Client: I have a nanobody designed against pseudouridine synthase from an Oceanospirillaceae bacterium.

The target sequence is: MATAQAAQLLRELGVLQREIQNVGLWSDLSPSEEAMMSSQPFCCDSMSFTSWLQWIFVPRMLYMIESESALPGKSAMHPMAVEALAEMQEQAKGVLDSVKRLDVLISA

The starting nanobody is: QVQLVESGGGLVQPGGSLRLSCVDSRSFLNFYTRNWYRQAPGKERELVAALSSSGKTNYADSVKGRFTISRDNAKNTVYLQMRDLKPEDTAVYYCNLSLYGYPGYNPWGQGTQVTVSS

Here is the predicted structure of the unmutated complex.
Amino acid sequence: MATAQAAQLLRELGVLQREIQNVGLWSDLSPSEEAMMSSQPFCCDSMSFTSWLQWIFVPRMLYMIESESALPGKSAMHPMAVEALAEMQEQAKGVLDSVKRLDVLISA
Amino acid sequence: QVQLVESGGGLVQPGGSLRLSCVDSRSFLNFYTRNWYRQAPGKERELVAALSSSGKTNYADSVKGRFTISRDNAKNTVYLQMRDLKPEDTAVYYCNLSLYGYPGYNPWGQGTQVTVSS
Repeated sequence: MATAQAAQLLRELGVLQREIQNVGLWSDLSPSEEAMMSSQPFCCDSMSFTSWLQWIFVPRMLYMIESESALPGKSAMHPMAVEALAEMQEQAKGVLDSVKRLDVLISA
Repeated sequence: QVQLVESGGGLVQPGGSLRLSCVDSRSFLNFYTRNWYRQAPGKERELVAALSSSGKTNYADSVKGRFTISRDNAKNTVYLQMRDLKPEDTAVYYCNLSLYGYPGYNPWGQGTQVTVSS
């Protein structure tokens, strides 16, 4: 992983956390062990999309950045985010924009 | 890599106060539970205080009401405010970060000595 890409990703992960906090969806309650074992994309059958971001995506990305691991070759989270947060309308704009930027940064 | 630097320890009389600081070298990293541990001579390291990424605090029974964990995100710093210090609080104090789902990746600082004696 390039140093500039890592720095941009860290900054954007901070934005994502803040945006999820702003809409009241950043939680101390982790998903159950059963929920964490989902084989579905984004664990969509067992947890909310923002819960997946907080408890799976963000820790995985931080681990990969800190361990200097290679990133996946592509990321396409934004369509799921749009669908998952549709009822929040403009309240979700910050989260949606951040997810879109993360897709671009990871896929670069 | 994450690097943690503790400071603020020293020699203090019983009933006194100290504020420990832990500086996280990473800007804007508020994803971790921030922990303070202590280790007295001949004893195992014990958890003293924790501050979750959502802001919840947890304290060991022996320090409740006397110690306060807090943070300053602008300075990437976690504090442990210690009041009404007692000789049994004498220990090396360490800060540490916990990343959810990756328990083998828990960076530690070098520690700061707190000595409470007359």

How does it sit?

Consultant: All three binding loops meet a largely helical surface. Numbering runs sequentially along each chain, with no antibody scheme. In CDR1, the binder's Phe31 lies among the target's Leu13, Gly14, Gln17, Val58 and Leu62, while binder Arg26 forms a salt bridge with target Glu66. CDR2 serines hydrogen-bond to Trp26 and Asp28 in a target loop. CDR3 lays Leu99, Tyr102 and Tyr105 along the target helix spanning Pro59 to Glu66, and its Tyr100 reaches the target's Ser30, Met36 and Trp55.

Every structure and outcome here is a computational prediction, with no assay behind it. Each candidate is compared with the parent sequence, meaning the best design so far.

Client: What does Tyr102Phe do to the binder's affinity for the target?

Consultant: It lowers predicted affinity sharply. The binder's Tyr102 rests against the target's Pro59, Arg60 and Tyr63, but with phenylalanine no reliable binding pose emerges. Only the hydroxyl is removed, so that group seems to matter, although no hydrogen bond from it appears to explain why.

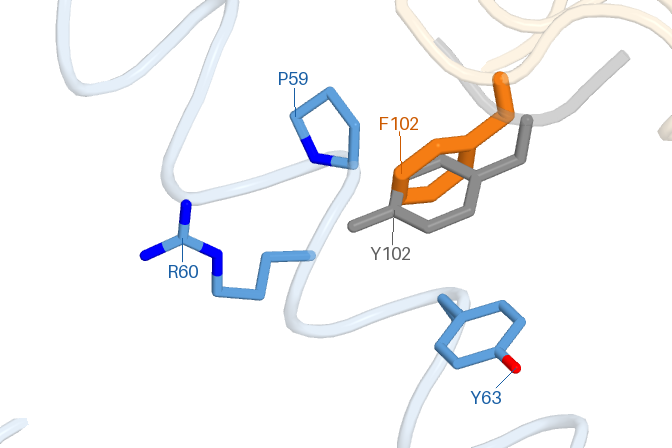
Tyr102Phe beside target Pro59, Arg60 and Tyr63, with the old side chain gray, the new one orange and target residues blue. The close-ups each come from a single predicted structure, whose polar contacts are dashed; only those that persist from model to model count as bonds in the text.

Client: Does Tyr102Gln hurt binding?

Consultant: Yes, badly, according to the prediction, and the binder's placement is again uncertain. Glutamine offers a polar tip but no ring, so it probably cannot cover the target's Pro59 and Tyr63 as tyrosine does.

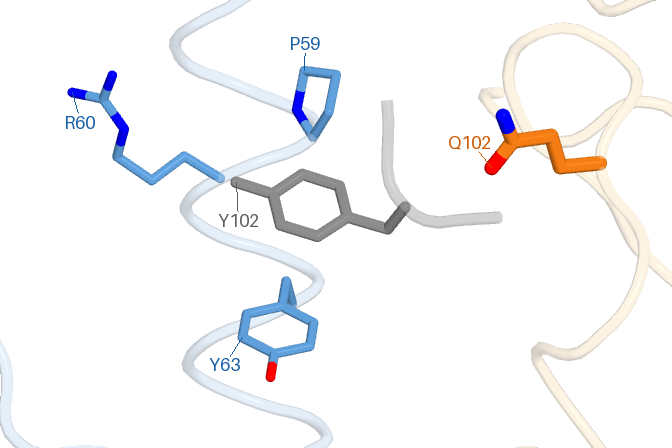
Tyr102Gln, laid onto the parent's pose, near target Pro59, Arg60 and Tyr63.

Client: Does binding survive Ser53Lys intact?

Consultant: No, predicted binding weakens greatly. Ser53 in CDR2 hydrogen-bonds to the target's Trp26, whereas the lysine candidate has no dependable pose. A long, charged side chain may not fit where a small hydroxyl sits.

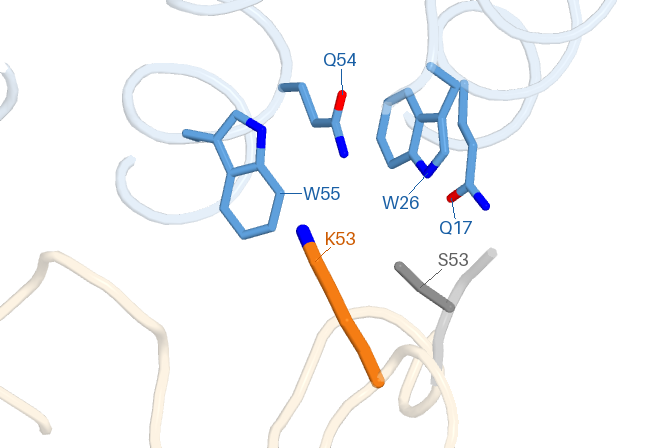
Ser53Lys among target Gln17, Trp26, Gln54 and Trp55.

Client: How would Asn30Ser change the binder's engagement with the target?

Consultant: It strengthens modelled engagement. Asn30 in CDR1 makes a backbone hydrogen bond to the target's Gln17. Serine keeps it and adds another, perhaps because its shorter side chain suits the distance. The binder's Ser52 loses its bond to target Asp28, but the balance is favorable, and this becomes the parent sequence.

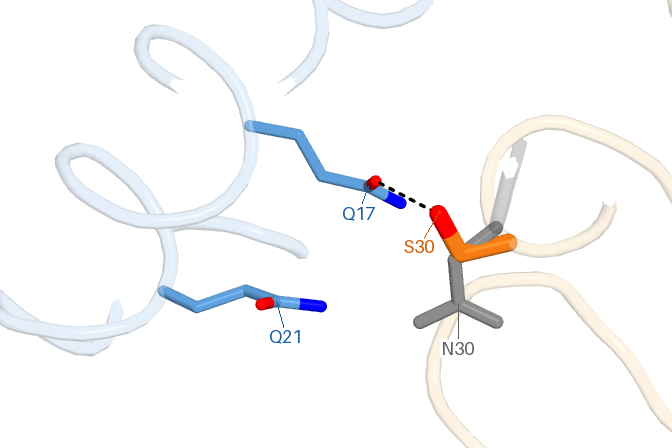
Asn30Ser beside target Gln17 and Gln21.

Client: What does Ser54Asn do to affinity?

Consultant: Computed affinity falls steeply. Ser54 in CDR2 hydrogen-bonds to the target's Asp28. Asparagine could in principle do likewise, yet the candidate finds no convincing placement, and the contacts do not reveal why.

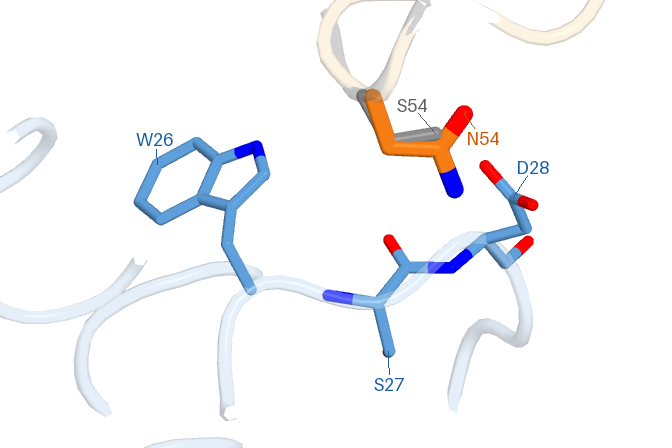
Ser54Asn, laid onto the parent's pose, near target Trp26, Ser27 and Asp28.

Client: Does Phe28Val hurt binding?

Consultant: No, it is predicted to help, and it joins the parent sequence. Both side chains at this CDR1 position touch the target's Leu10, so a compact hydrophobic group appears sufficient and may let the loop settle more easily. In CDR2, Ser54 gains close contact with target Asp28 as Lys56 draws away from it.

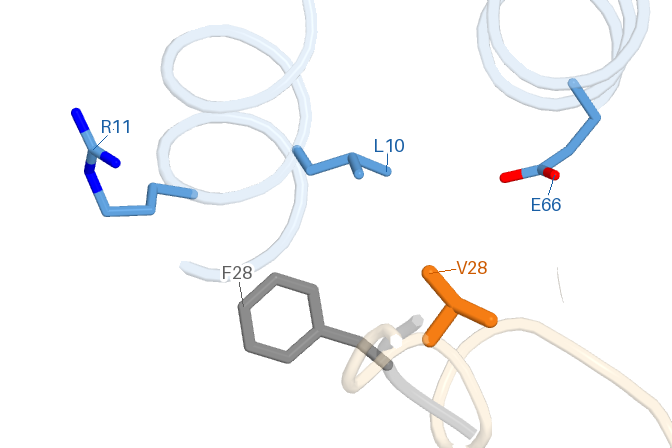
Phe28Val with target Leu10, Arg11 and Glu66.

Client: Does binding survive Lys56Arg intact?

Consultant: Yes, predicted binding is about the same. The binder's Lys56 now only grazes the target's Asp28. Arginine keeps the positive charge and makes fuller contact, but no salt bridge appears. The parent sequence keeps lysine.

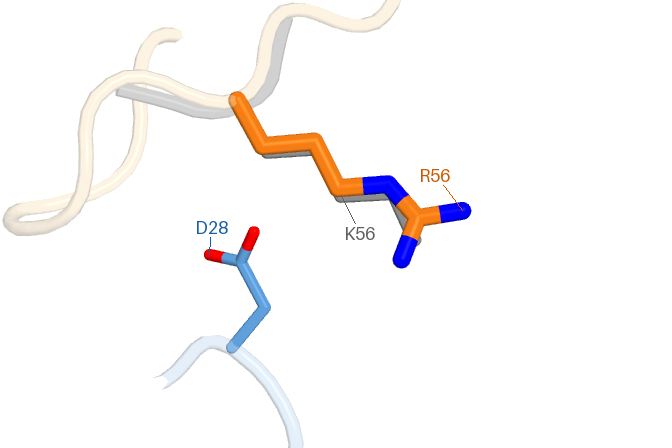
Lys56Arg beside target Asp28.

Client: How would Leu99Asp change engagement?

Consultant: It weakens predicted engagement severely, leaving no trustworthy pose. Leu99 in CDR3 nestles against the target's Pro59, Leu62 and Tyr63. Aspartate would bring a charge onto that hydrophobic patch, probably shedding water without gaining a partner.

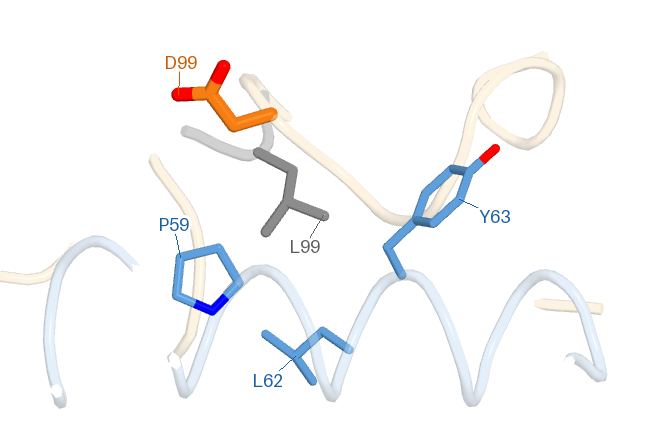
Leu99Asp, laid onto the parent's pose, near target Pro59, Leu62 and Tyr63.

Client: What does Ser54Phe do to affinity?

Consultant: It lowers modelled affinity a great deal. The ring spreads across the target's Trp26, Ser27, Asp28 and Trp55, but the hydrogen bond to Asp28 goes. The binder's neighboring Ser53 also loses both its hydrogen bond and its packing with Trp26. The added surface apparently cannot pay for those losses.

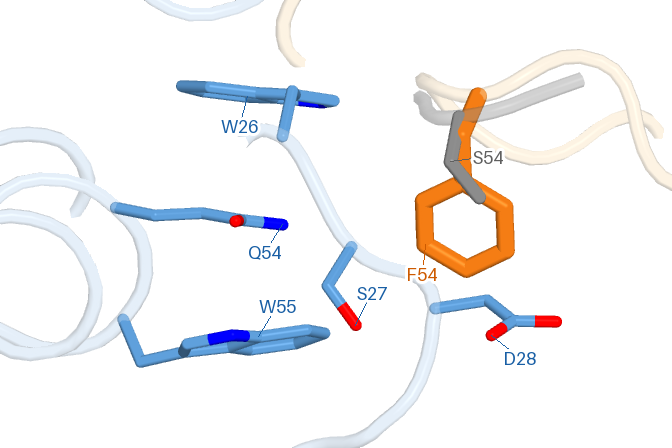
Ser54Phe among target Trp26, Ser27, Asp28 and Trp55.

Client: Does Phe31Leu hurt binding?

Consultant: No, predicted binding improves, and this is the new parent sequence. Leucine keeps the CDR1 contacts with the target's Leu13, Gln17 and Leu62 while giving up Gly14 and Val58. The binder's Ser27 gains a hydrogen bond to target Glu66 as the salt bridge from binder Arg26 disappears, and binder Tyr100 leaves target Met36. With so much lost, the contacts alone do not explain the gain, though a smaller hydrophobic side chain may seat the loop better.

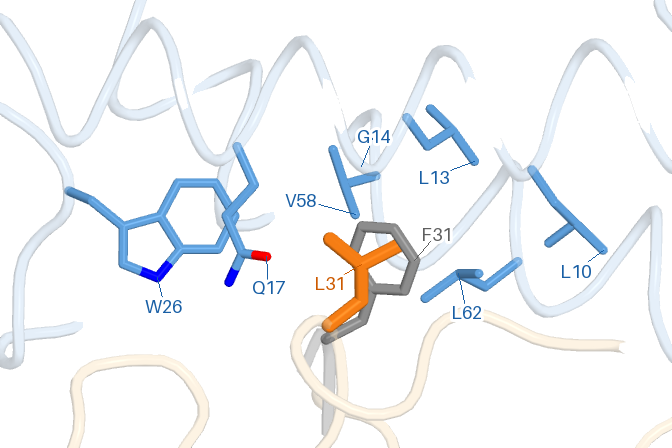
Phe31Leu among target Leu13, Gly14, Gln17, Val58 and Leu62.

Client: Does binding survive Leu31Asn intact?

Consultant: No, it is predicted to weaken drastically, and the pose becomes uncertain. Asparagine is close to leucine in size but polar, so it probably makes a poor neighbor for the target's Leu13 and Leu62. Both leucine and phenylalanine supply the nonpolar surface it lacks.

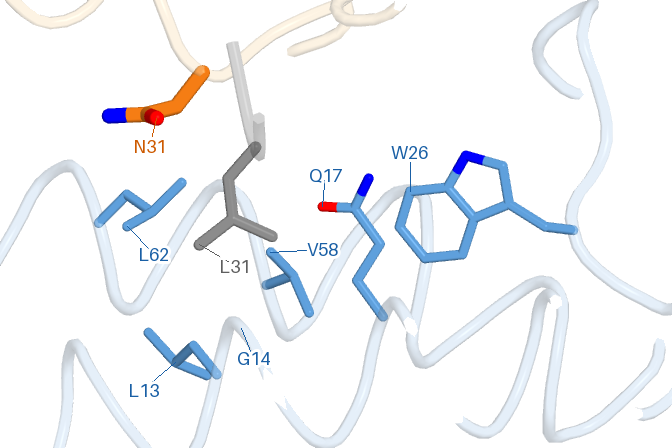
Leu31Asn among target Leu13, Gln17 and Leu62.

Client: How would Tyr105Lys change engagement?

Consultant: It weakens computed engagement substantially. Tyr105 in CDR3 lies against the target's Tyr63 and Glu66, while lysine holds no lasting target contact despite the acid nearby. Glu66 also trades its hydrogen bond with the binder's Ser27 for one with the binder's Tyr32. The ring's packing seems worth more than a possible charge pairing.

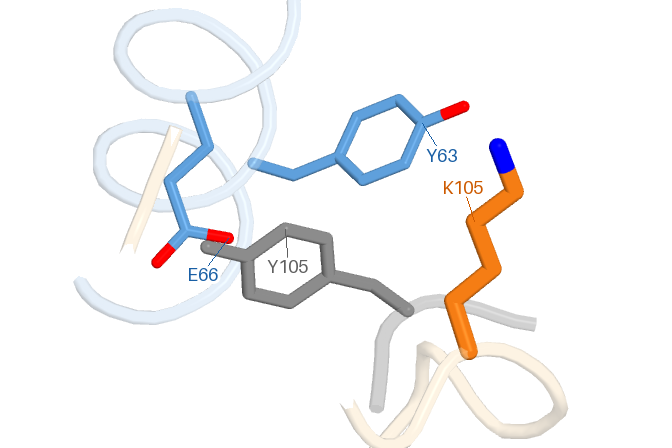
Tyr105Lys beside target Tyr63 and Glu66.

Client: What does Tyr102Asn do to affinity?

Consultant: Expected affinity drops far below the parent's, with no credible pose. Like glutamine, asparagine is polar and has no ring, and it is shorter still. It probably leaves the target's Pro59, Arg60 and Tyr63 poorly covered.

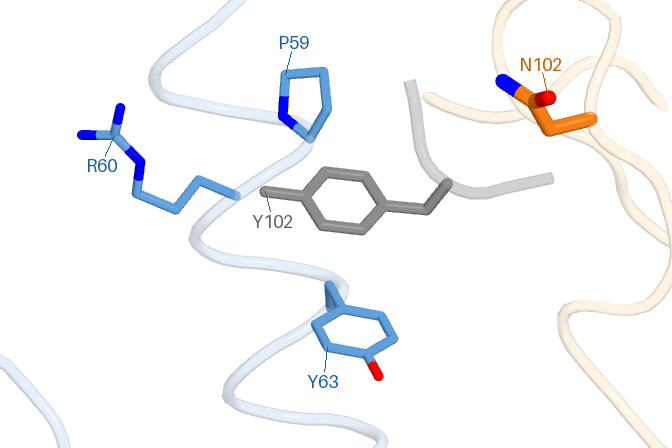
Tyr102Asn, laid onto the parent's pose, near target Pro59, Arg60 and Tyr63.

Client: Does Ser54Gly hurt binding?

Consultant: No, predicted binding is essentially unchanged. Glycine gives up the hydrogen bond to the target's Asp28 and only brushes that residue and Trp26. However, the binder's Ser53 gains a backbone hydrogen bond to Trp26, which may compensate. The parent sequence keeps Ser54.

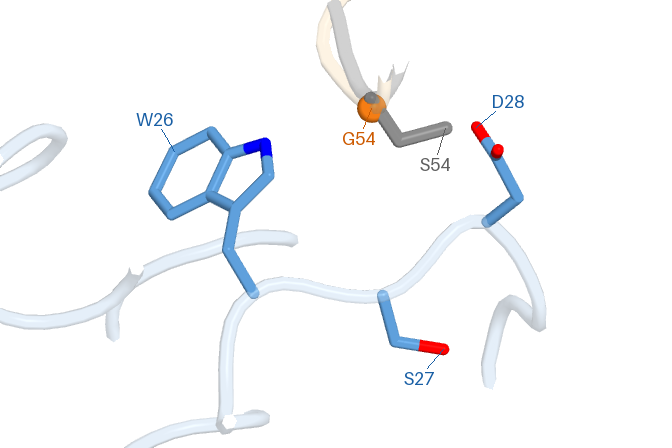
Ser54Gly near target Trp26, Ser27 and Asp28.

Client: Does binding survive Tyr32Gly intact?

Consultant: No, modelled binding is far weaker and the binder has no settled position. Tyr32 in CDR1 leans on the target's Leu62. Glycine removes that contact surface and makes the backbone more flexible, and either effect could be responsible.

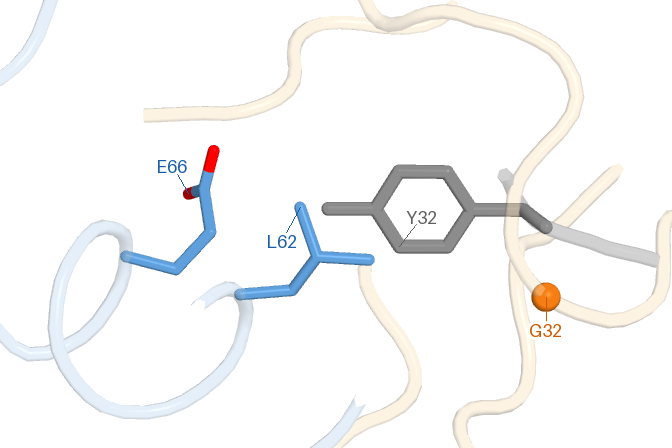
Tyr32Gly near target Leu62 and Glu66.

Client: How would Lys56Arg change engagement now that the parent sequence carries Leu31?

Consultant: It leaves predicted engagement about where it is, as before. Arginine again turns a glancing touch on the target's Asp28 into firmer contact without a clear benefit, suggesting a peripheral position. Lysine stays.

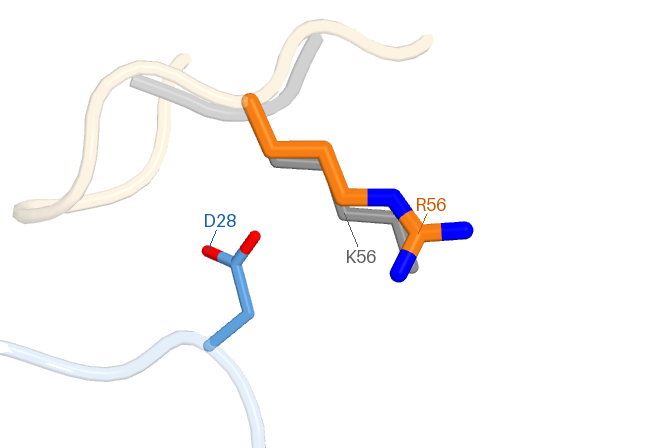
Lys56Arg next to target Asp28.

Client: What does Ser54Tyr do to affinity?

Consultant: Nothing meaningful; predicted affinity holds steady, and the parent sequence stands. Tyrosine replaces the hydrogen bond to Asp28 with packing against the target's Ser27, Asp28 and Trp55, and the binder's Ser53 gains a backbone bond to target Trp26.

Since both glycine and tyrosine are tolerated, size alone cannot explain this position. Both preserve Ser53's link to Trp26, which phenylalanine breaks, so that link may be what counts. However, the phenylalanine and asparagine candidates come from parents that still have Phe31, so the comparison is imperfect.

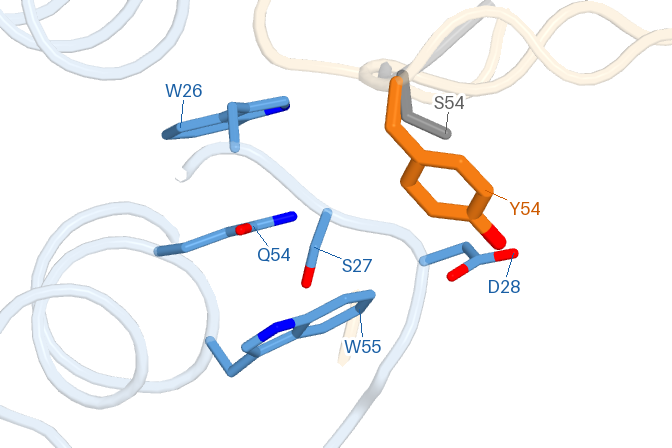
Ser54Tyr among target Trp26, Ser27, Asp28 and Trp55.

Client: Does Tyr102Leu hurt binding?

Consultant: Yes, predicted binding suffers heavily, and no reliable pose remains. Leucine is hydrophobic but lacks tyrosine's flat ring and polar tip. Taken with phenylalanine, glutamine and asparagine, it suggests that the target's Pro59, Arg60 and Tyr63 favor both features together.

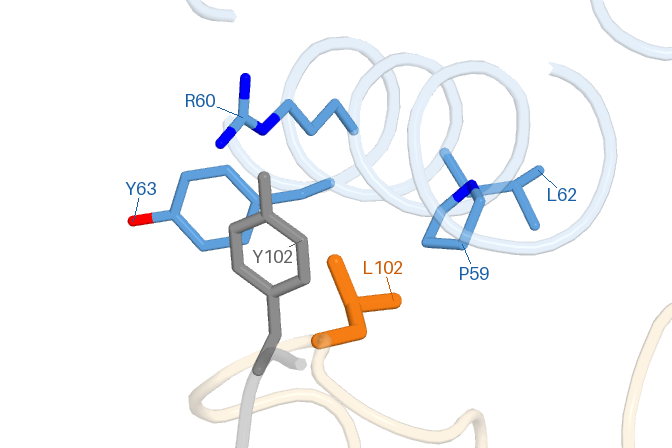
Tyr102Leu beside target Pro59, Arg60, Leu62 and Tyr63.

Client: Which design is best overall?

Consultant: The one carrying Phe28Val + Asn30Ser + Phe31Leu, all in CDR1. It is predicted to bind far better than the starting design, and its interface is modelled with confidence.

Its sequence is: QVQLVESGGGLVQPGGSLRLSCVDSRSVLSLYTRNWYRQAPGKERELVAALSSSGKTNYADSVKGRFTISRDNAKNTVYLQMRDLKPEDTAVYYCNLSLYGYPGYNPWGQGTQVTVSS

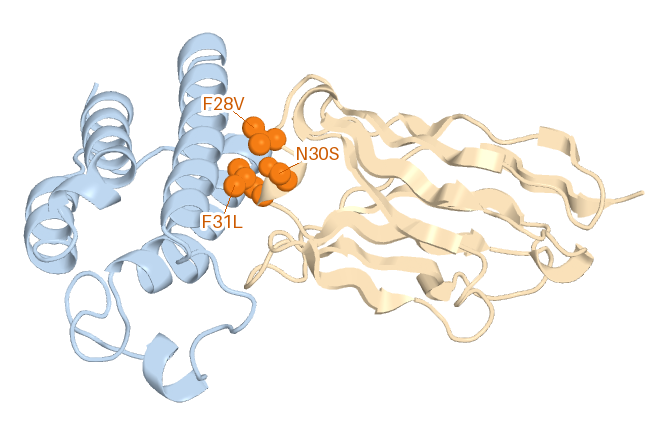
The whole final complex, with the target pale blue, the binder pale orange and side chains that differ from the start as orange spheres.

Client: What does this target want from a binder?

Consultant: The predictions favor hydrophobic and aromatic cover along the target's Pro59, Leu62 and Tyr63, supplied by the binder's Leu99, Tyr32, Tyr102 and Tyr105. Position 102 accepts none of the tried alternatives to tyrosine.

In CDR1 they favor compact side chains: valine at 28 against target Leu10, serine at 30 bonding to target Gln17, and leucine at 31 between target Leu13 and Leu62. Target Glu66 takes hydrogen bonds from the binder's Ser27 and the backbone of framework Val2, so the original salt bridge appears dispensable.

In CDR2 they favor keeping Ser53 bonded to target Trp26. Position 54 tolerates serine, glycine or tyrosine, and 56 takes lysine or arginine.

They argue against polar or charged replacements for the leucines at 31 and 99, lysine at 53 or 105, glycine at 32, and asparagine or phenylalanine at 54. Touching more of the target does not by itself improve predicted binding.